Q: The target is mycothiol acetyltransferase from Actinomycetes, and the binder is an antibody Fv, a heavy-chain and a light-chain variable domain. Residues are numbered sequentially along each chain as shown.
Target sequence: MRAGIVVESSPVLDLGEVTALYRAVGWTAYADDVATLEAALAGSSRVVAARRDGRLVGLARVISDGATICYLQDVLVHPDAQRAGVGRALVLSALEPYAAVRQKVLLTDDEPGQRAFYESLGYRETRDHDAGSLRAFVRFDS
Starting design: VH: EVQLQESGAELMKPGASVKISCKATGYTIEYSEMEWIKQRPGHSLEWIGEIDALRNKTYYNEKVKGKVTFTADASSNTAYMQLSSLTSEDSAVYYCARGFDFFAYWGQGTTLTVSS VL: DIELTQSPATLSVTPGDSVSLSCRASQSVDQYLHWYQQKSHESPRLLIKYASDRESGIPSRFSGSGSGTDFTLSINSVETEDFGVYFCQQGDELPLTFGGGTKLDIK

Predicted structure:
């Protein structure tokens, strides 16, 4: 008997299974440095997971002060368990305690469908917000 | 690019054993499940079982219990299926495939012929 | 074991026709029903996952619908490359099982 895909709002995570998930989705920079991945999970304000018959197949995490800003990070779904609505369920679960936090922020790549996905969750690209008056700045240190 | 490359066709006598390999490229076999599927000529597909190398678990279709053994070798990124005590009913094409529920990637198939 | 019954066994059509292929499960499989195409001497090709989610690279003329026990694969305006055998497969319960297939032939 196989369990369906279930989102867990208070998961117990093993680093081995988390590393395997990051590698399966191709996010090798995190997976190649397990100590950094562990620190990232421990430093996140909230981590939610999705499981299929006991296998970890999805994850989302949030960094927030609980009051003013909520940063959505690392929304991932195992390619062999991708089902319409799983990514959405992960994000909704991850954001659930932060409904009163006004500023919601994320970064994503330009892969097809990312814009439509996050727009369906109420996000807007910064150029579309408030007559294009908003800007975002990023820096990636090597 | 994910690819599954199976070993070549086999001609075997009844009572023998055979080991079919499935080499994966483009991903590490420990991070997905490997499925094995049988297809007799002109027939549908029959799931044989799966191996989850990360969790060190194998699941076999009850109909093939005792006939089939799955193994995996992380160093060569290769999964194996051994069939024993071969009969003419084992003559088929055998596929490896990657997936949990659905199978997006398939090997090219290994034709096994068991002939007296 | 969950039995999947596909109908019809063979369907003969002219290119340009629209068709529906049926798959019925002996018990509910929720949305865990997937569709494959197999051409002569080839491996199966995933078309639809989770009843209705079209796999990347699959033409939009293919669509899936249904849930529970009754599922349909629809091909809108069949093209010559669509001829072959179509299988449904359930992923809800071990052992995983396949339907008997529907052969799509040119009329």
């Amino acid at each position: 008997m196989r369990a369906g895909i279930v989102v867990e709002s208070s998961p117990v995570l093993d680093l081995g299974e988390v590393t395997a998930l990051y590698r399966a989705v191709g996010w090798t920079a995190y997976a190649d440095d397990v100590a950094t991945l562990e620190a990232a999970l421990a430093g996140s304000s909230r981590v939610v997971a999705a499981r299929r018959d006991g296998r970890l197949v999805g994850l989302a995490r949030v960094i927030s002060d609980g009051a003013t800003i909520c940063y959505l990070q690392d929304v991932l779904v195992h390619p062999d368990a991708q089902r319409a609505g799983v990514g959405r369920a992960l994000v909704l679960s991850a954001l659930e305690p932060y409904a009163a936090v006004r500023q919601k922020v994320l970064l994503t790549d330009d892969e097809p469908g990312q814009r439509a996905f996050y727009e369906s969750l109420g996000y807007r690209e910064t150029r579309d917000h408030d007559a294009g008056s908003l800007r975002a700045f990023v820096r990636f240190d090597s | 690019e994910v690819q599954l490359q199976e070993s070549g066709a086999e001609l075997m006598k009844p009572g023998a054993s055979v080991k079919i390999s499935c080499k994966a490229t483009g991903y590490t076999i420990e991070y997905s499940e490997m499925e094995w599927i049988k297809q007799r000529p002109g027939h549908s597909l029959e799931w044989i079982g799966e191996i989850d190398a990360l969790r060190n678990k194998t699941y076999y279709n009850e109909k093939v219990k005792g006939k089939v053994t799955f193994t995996a070798d992380a160093s060569s990124n290769t999964a194996y299926m051994q069939l024993s005590s071969l009969t003419s009913e084992d003559s088929a094409v055998y596929y490896c495939a990657r997936g949990f529920d659905f199978f997006a990637y398939w090997g090219q198939g290994t034709t096994l012929t068991v002939s007296s | 074991d969950i039995e999947l019954t596909q109908s019809p066994a063979t369907l003969s059509v002219t290119p340009g026709d629209s068709v529906s292929l049926s798959c019925r499960a002996s018990q509910s499989v929720d949305q865990y029903l997937h569709w494959y195409q197999q051409k002569s001497h080839e491996s199966p090709r995933l078309l639809i996952k989770y009843a209705s989610d079209r796999e990347s690279g699959i033409p939009s003329r293919f669509s899936g619908s249904g849930s529970g026990t009754d599922f349909t694969l629809s091909i809108n305006s069949v093209e010559t490359e669509d001829f072959g055998v179509y299988f449904c497969q359930q992923g809800d319960e071990l052992p995983l099982t396949f339907g008997g297939g529907t052969k799509l032939d040119i009329k």
Where does the antibody sit, and how firm is the evidence?

A: It covers the target's N-terminal loop (M1 to I5), a helix face around E17, A20 and R23, strand residues R52 and R55, and the loop from H78 to R83. Arginines dominate, with acidic D53 and D80 among them. Everything here, structures and effects on binding alike, is a structure prediction model's reasoned guess, not a laboratory measurement.

Q: The starting design is the first reference. Comment on whether heavy-chain F100->W with F102->Y favours or disfavours binding to the target.

A: The mutant is predicted to disfavour binding, so the reference stays. Both residues are in CDR-H3. In the reference, F100 packs against target R55, V57, H78, D80 and A81, while F102 lies on D80. The mutant's placement is too uncertain to read new contacts. Tryptophan's extra bulk may fit poorly at position 100, but the pair doesn't separate the two mutations.

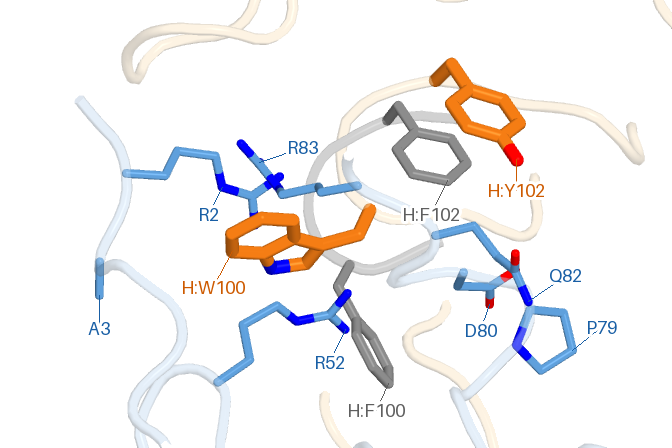
Heavy-chain F100->W and F102->Y near target R2, R52, P79 and D80, with the old side chains gray, the new ones orange and the target's residues blue. Each close-up shows one of several predicted models, with close polar atoms joined by dashes; only those that persist from model to model count as bonds in the text.

Q: What's the binding verdict on heavy-chain F102->Y with light-chain L94->Y?

A: Favorable: much stronger binding is predicted, and both mutations enter the reference. Heavy-chain Y102 still packs on target D80, and its side chain now hydrogen-bonds to the backbone of P79 and Q82. In CDR-L3, L94 only packed on R2; Y94 packs on M1, A3 and D53 and hydrogen-bonds to R52. Neighbouring light-chain D92 also gains a salt bridge with R2. Tyrosine probably suits both places because it pairs an aromatic face with a polar group, though the shares can't be divided.

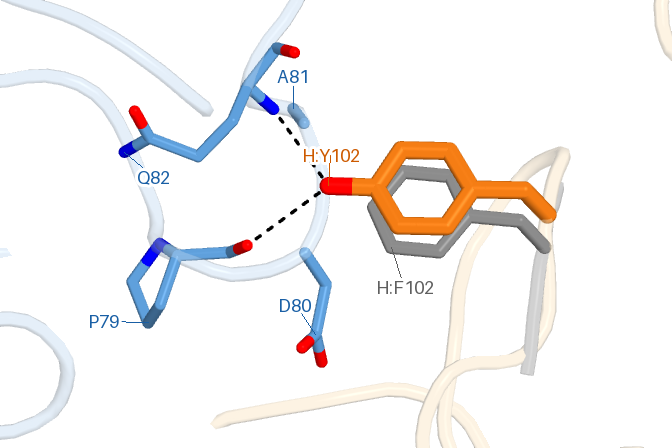
Heavy-chain F102->Y beside target P79, D80, A81 and Q82.

Q: Is binding lost with heavy-chain Y59->F and light-chain Y32->R?

A: Yes, the model expects a large decline, and the reference stands. Heavy-chain Y59, in CDR-H2, loses its hydrogen bond to target D53 along with its hydroxyl. Light-chain Y32, in CDR-L1, packs on G4 and R83 and hydrogen-bonds to R83 and the backbone of I5; R32 instead bonds to the backbone of R2, with its positive charge close to R2's own. That repulsion is a likely cost. New salt bridges from heavy-chain E33 and E50 don't rescue the mutant.

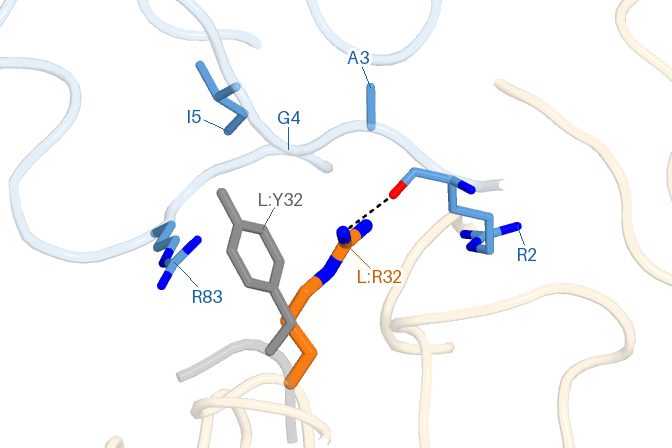
Light-chain Y32->R near target R2, G4, I5 and R83.

Q: Does heavy-chain Y31->D with S32->K help or hurt?

A: It hurts badly, by prediction, and isn't kept. In CDR-H1, Y31 packs on target A20, R23 and A24 and hydrogen-bonds to R23, while S32 hydrogen-bonds to D80. No reliable placement emerges for the mutant, so its contacts can't be read. Opposite charges might have suited both neighbours, R23 and D80, so simple charge matching doesn't explain the result.

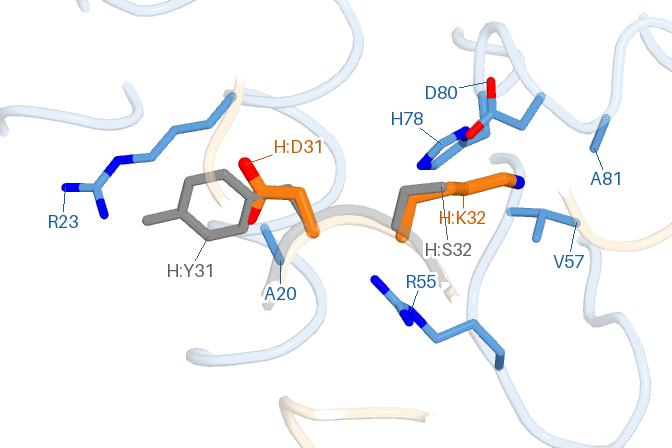
Heavy-chain Y31->D and S32->K laid onto the earlier design's pose, near target A20, R23, H78 and D80.

Q: Comment on whether heavy-chain Y102->V with light-chain Y32->F favours or disfavours binding to the target.

A: It does neither, according to the model, and the reference remains. V102 loses its steady contacts with target P79, D80 and Q82. Light-chain F32 gives up the hydroxyl's hydrogen bonds but packs on M1, A3 and R83. The antibody also shifts, and heavy-chain E33 gains a salt bridge with R55. Such gains may offset the losses, so this result doesn't show that either tyrosine is dispensable alone.

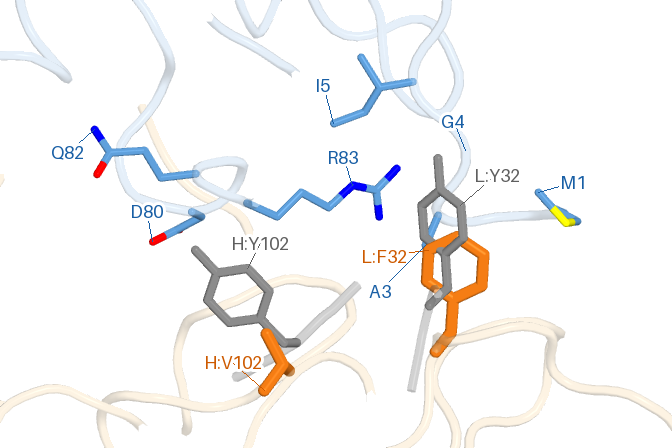
Light-chain Y32->F and heavy-chain Y102->V near target M1, I5, D80 and R83.

Q: What's the binding verdict on light-chain Y32->L with G91->S?

A: Indifferent: no real change is predicted, and the reference is unchanged. L32 keeps only packing on target A3, losing Y32's contacts with G4, I5 and R83. In CDR-L3, S91 gains a backbone hydrogen bond to R2, where G91 had only slight contact with A3. Heavy-chain E33 and E50 also form salt bridges with R55 and R2. These gains plausibly balance the poorer contacts at position 32.

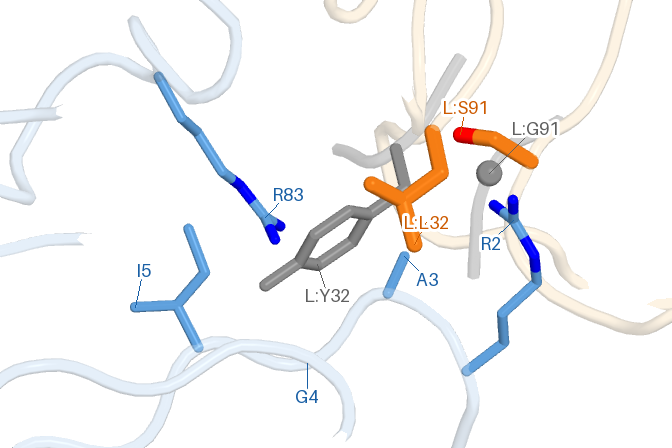
Light-chain Y32->L and G91->S near target R2, A3, I5 and R83.

Q: Is binding lost with light-chain D30->G and Y50->F?

A: Yes, binding is predicted to decline, and neither mutation is carried forward. D30, in CDR-L1, makes a salt bridge with target R83; G30 has no side chain to replace it. In CDR-L2, F50 keeps Y50's packing on Q82 and R83. The missing charge at position 30 is therefore the more visible loss, though the pair leaves its share unproven.

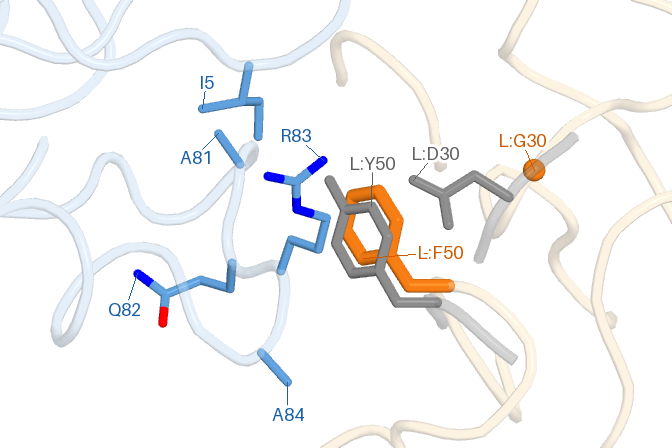
Light-chain D30->G and Y50->F near target A81, Q82, R83 and A84.

Q: Does light-chain D92->R with Y94->L help or hurt?

A: The prediction is that it hurts severely, so the reference stays. D92 makes a salt bridge with target R2, and Y94 packs on M1, A3 and D53 while hydrogen-bonding to R52. The mutant has no dependable pose. Arginine at position 92 would put positive charge where a negative one answers R2, a likely problem, while leucine lacks tyrosine's polar group. Either could contribute.

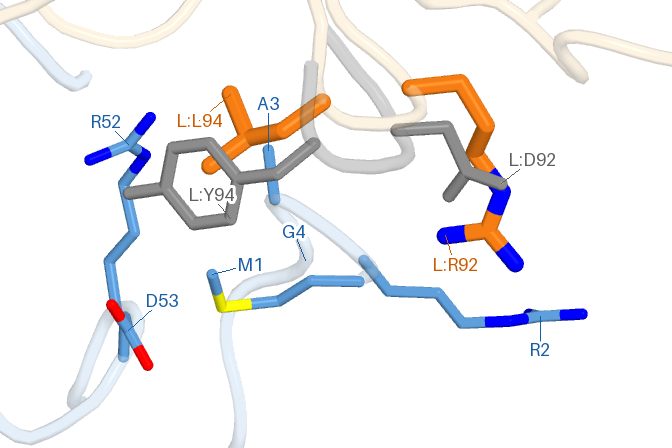
Light-chain D92->R and Y94->L near target M1, R2, A3 and R52.

Q: Comment on whether heavy-chain Y31->D with A53->S favours or disfavours binding to the target.

A: It favours binding, the model suggests, by a plain margin, and both mutations join the reference. D31 still packs on target A20, R23 and A24, and it replaces Y31's hydrogen bond to R23 with a salt bridge. Position 53, in CDR-H2, makes no steady target contact before or after. The new opposite-charge pair is a reasonable explanation. Y31->D also appeared beside S32->K in a much weaker mutant, which casts suspicion on that lysine without proving its part.

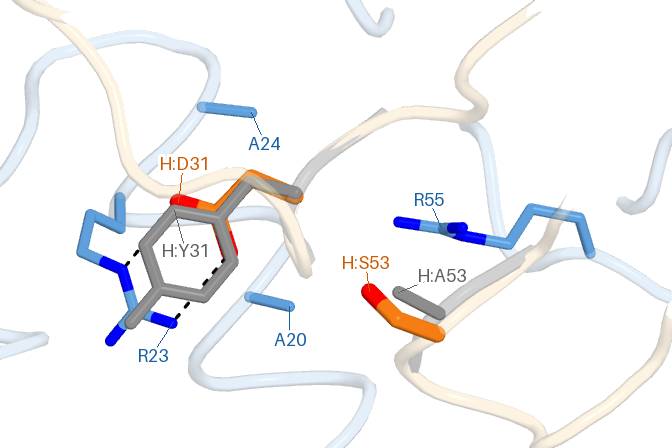
Heavy-chain Y31->D and A53->S near target A20, R23, A24 and R55.

Q: What's the binding verdict on heavy-chain R55->E with light-chain D30->S?

A: Unfavorable: much weaker binding is predicted, and the reference holds. Heavy-chain R55, in CDR-H2, hydrogen-bonds to the backbone of target D53 and G54 and packs on G54 and the target's own R55. Light-chain D30 pairs with R83. The mutant's pose is unclear, but glutamate would bring negative charge near D53, and serine can't replace D30's charge. Both changes are plausible contributors.

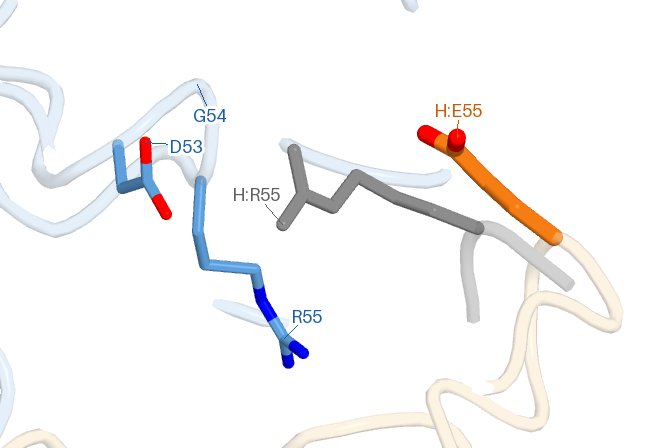
Heavy-chain R55->E laid onto the earlier design's pose, near target D53, G54 and R55.

Q: Is binding lost with heavy-chain S32->G and Y102->F?

A: Yes, a decline is predicted, and the reference keeps S32 and Y102. G32 loses the side chain that hydrogen-bonds to target D80. F102 still packs on D80 but loses the hydrogen bonds to the backbone of P79, D80, A81 and Q82. Less polar contact along this loop is the likely reason, with the two losses unseparated.

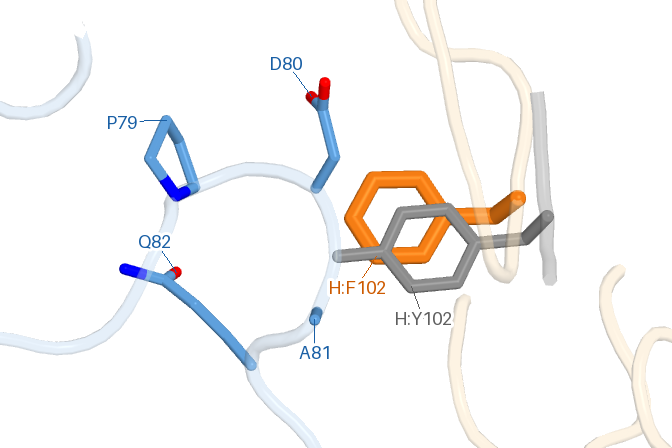
Heavy-chain Y102->F beside target P79, D80, A81 and Q82.

Q: Does heavy-chain D31->E with light-chain Y50->F help or hurt?

A: It hurts, in the model's estimate, and D31 and Y50 remain. E31 carries the same charge on a longer side chain, yet the salt bridge with target R23 disappears, as does packing on A20. F50 again preserves the packing on Q82 and R83. The lost charge pair is the clearer clue, but Y50->F can't be cleared of blame.

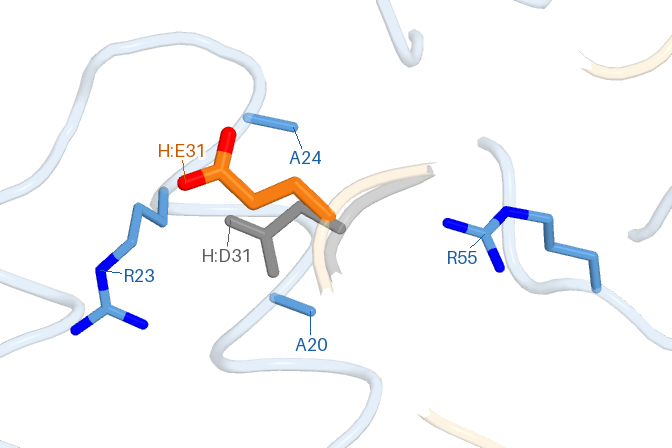
Heavy-chain D31->E near target A20, R23, A24 and R55.

Q: Comment on whether heavy-chain D52->G with light-chain Y50->S favours or disfavours binding to the target.

A: It strongly disfavours binding, by prediction, so the reference stays. Heavy-chain D52, in CDR-H2, makes a salt bridge with target R55, and light-chain Y50 packs on Q82 and R83. The mutant's pose is unreliable, but glycine has no charge and serine no aromatic ring to serve those roles. Which loss matters more is unresolved.

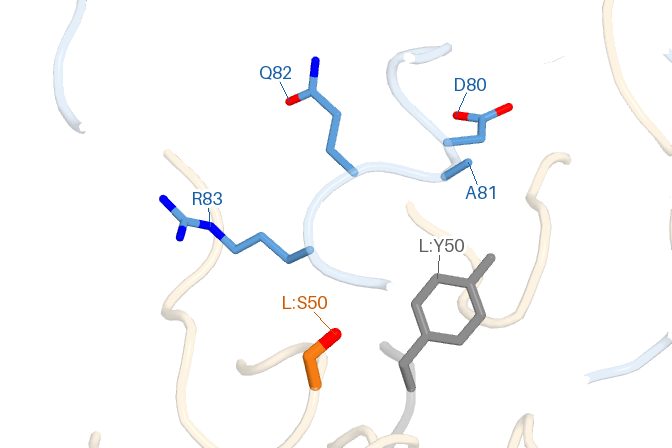
Light-chain Y50->S near target D80, A81, Q82 and R83.

Q: What's the binding verdict on heavy-chain G99->A with D101->K?

A: Unfavorable: binding is expected to be far weaker, and the reference is retained. In CDR-H3, G99 has only slight contact with target D80, while D101 makes salt bridges with R2 and R52. The mutant can't be placed confidently. Lysine would set positive charge against those arginines, a likely source of repulsion, though the added methyl at position 99 isn't tested separately.

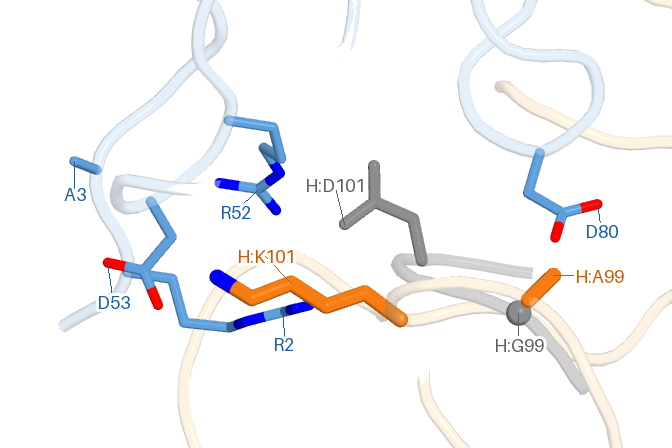
Heavy-chain D101->K and G99->A laid onto the earlier design's pose, near target R2, R52, D53 and D80.

Q: Is binding lost with heavy-chain T28->V and L54->K?

A: Yes, a steep loss is predicted, and neither mutation is kept. T28, in CDR-H1, hydrogen-bonds to target R23 and packs on it; valine can't make that side-chain bond. L54, in CDR-H2, packs on E17, A20 and R55. Lysine could meet E17 but would also bring charge towards R55. With no trustworthy pose, the balance of these effects stays open.

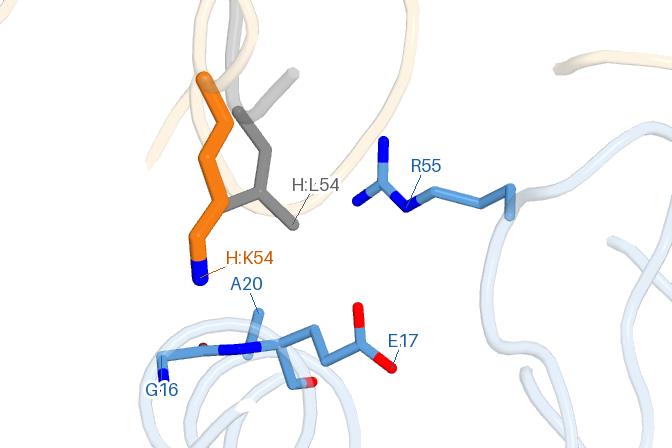
Heavy-chain L54->K laid onto the earlier design's pose, near target G16, E17, A20 and R55.

Q: Does heavy-chain G99->R with light-chain E93->R help or hurt?

A: It hurts greatly, on the model's account, and the reference is unchanged. Heavy-chain G99 lies lightly against target D80, and light-chain E93 lightly against M1 and R2. The mutant has no secure pose. Two bulky positive side chains may be hard to accommodate here, and one of them would sit near R2. The separate effects are unknown.

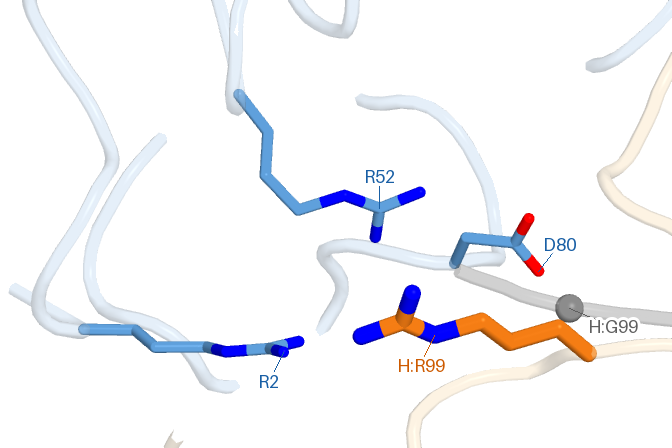
Heavy-chain G99->R near target R2, R52 and D80.

Q: Comment on whether heavy-chain E33->Y with N56->G favours or disfavours binding to the target.

A: It favours binding, by a plain predicted margin, and both mutations are adopted. In CDR-H1, E33 only grazes target R2 and R55, whereas Y33 packs on R55. Position 56, in CDR-H2, has no steady target contact in either form. Aromatic packing against the arginine is a sensible explanation. Heavy-chain E50 also gains a salt bridge with R52 as D101 loses its own, so the charge pairing is rearranged.

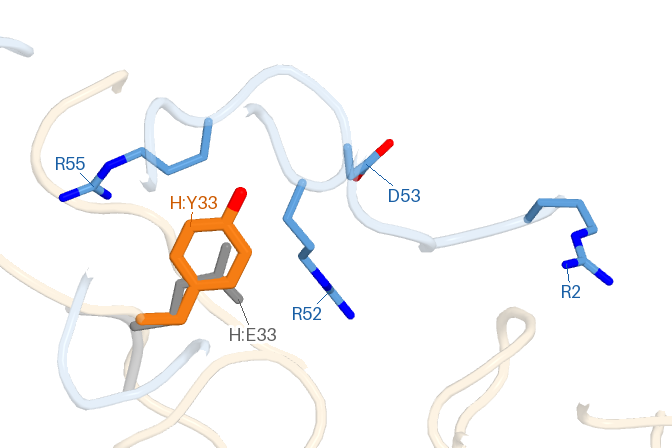
Heavy-chain E33->Y near target R2, R52, D53 and R55.

Q: Which design stands at the end?

A: The last mutant is the overall best, predicted to bind far more strongly than the start. It carries heavy-chain Y31->D, E33->Y, A53->S, N56->G and F102->Y, plus light-chain L94->Y.
Final design: VH: EVQLQESGAELMKPGASVKISCKATGYTIEDSYMEWIKQRPGHSLEWIGEIDSLRGKTYYNEKVKGKVTFTADASSNTAYMQLSSLTSEDSAVYYCARGFDYFAYWGQGTTLTVSS VL: DIELTQSPATLSVTPGDSVSLSCRASQSVDQYLHWYQQKSHESPRLLIKYASDRESGIPSRFSGSGSGTDFTLSINSVETEDFGVYFCQQGDEYPLTFGGGTKLDIK

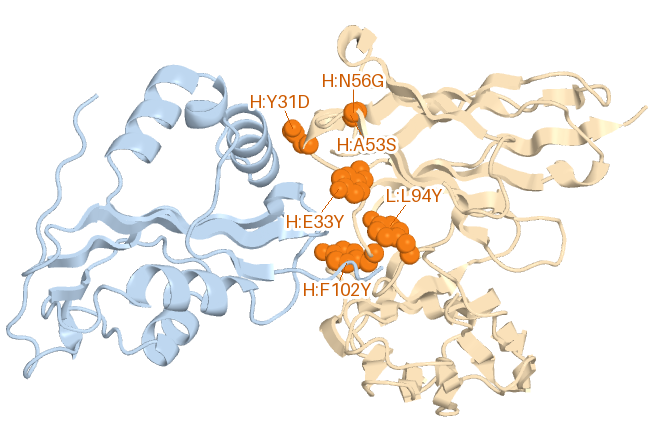
The whole final complex, with the target pale blue, the antibody pale orange and the side chains that differ from the start as orange spheres.

Q: What does this target want from a binder?

A: The predictions favor acidic side chains facing its arginines: heavy-chain D31 for R23, D52 for R55 and E50 for R52, with light-chain D92 for R2 and D30 for R83. Length may matter, since glutamate at heavy-chain 31 loses the salt bridge. They also favor tyrosine at heavy-chain 33 and 102 and light-chain 94, where it offers packing, hydrogen bonds or both. Y102 is less certain, because valine there came out even alongside another mutation.

Keep heavy-chain F100 and L54 for packing, S32 for D80, and R55 for the backbone around D53. Light-chain Y50 is best left alone, though the contacts don't explain why phenylalanine accompanies weaker mutants. Light-chain 32 tolerates phenylalanine or leucine in the pairs tried, but not arginine.

Above all, be wary of new positive charge at heavy-chain 32, 54, 99 and 101 or light-chain 32, 92 and 93. Every such mutant is predicted to be much weaker, though each also carried a second mutation, so these remain cautions rather than isolated effects.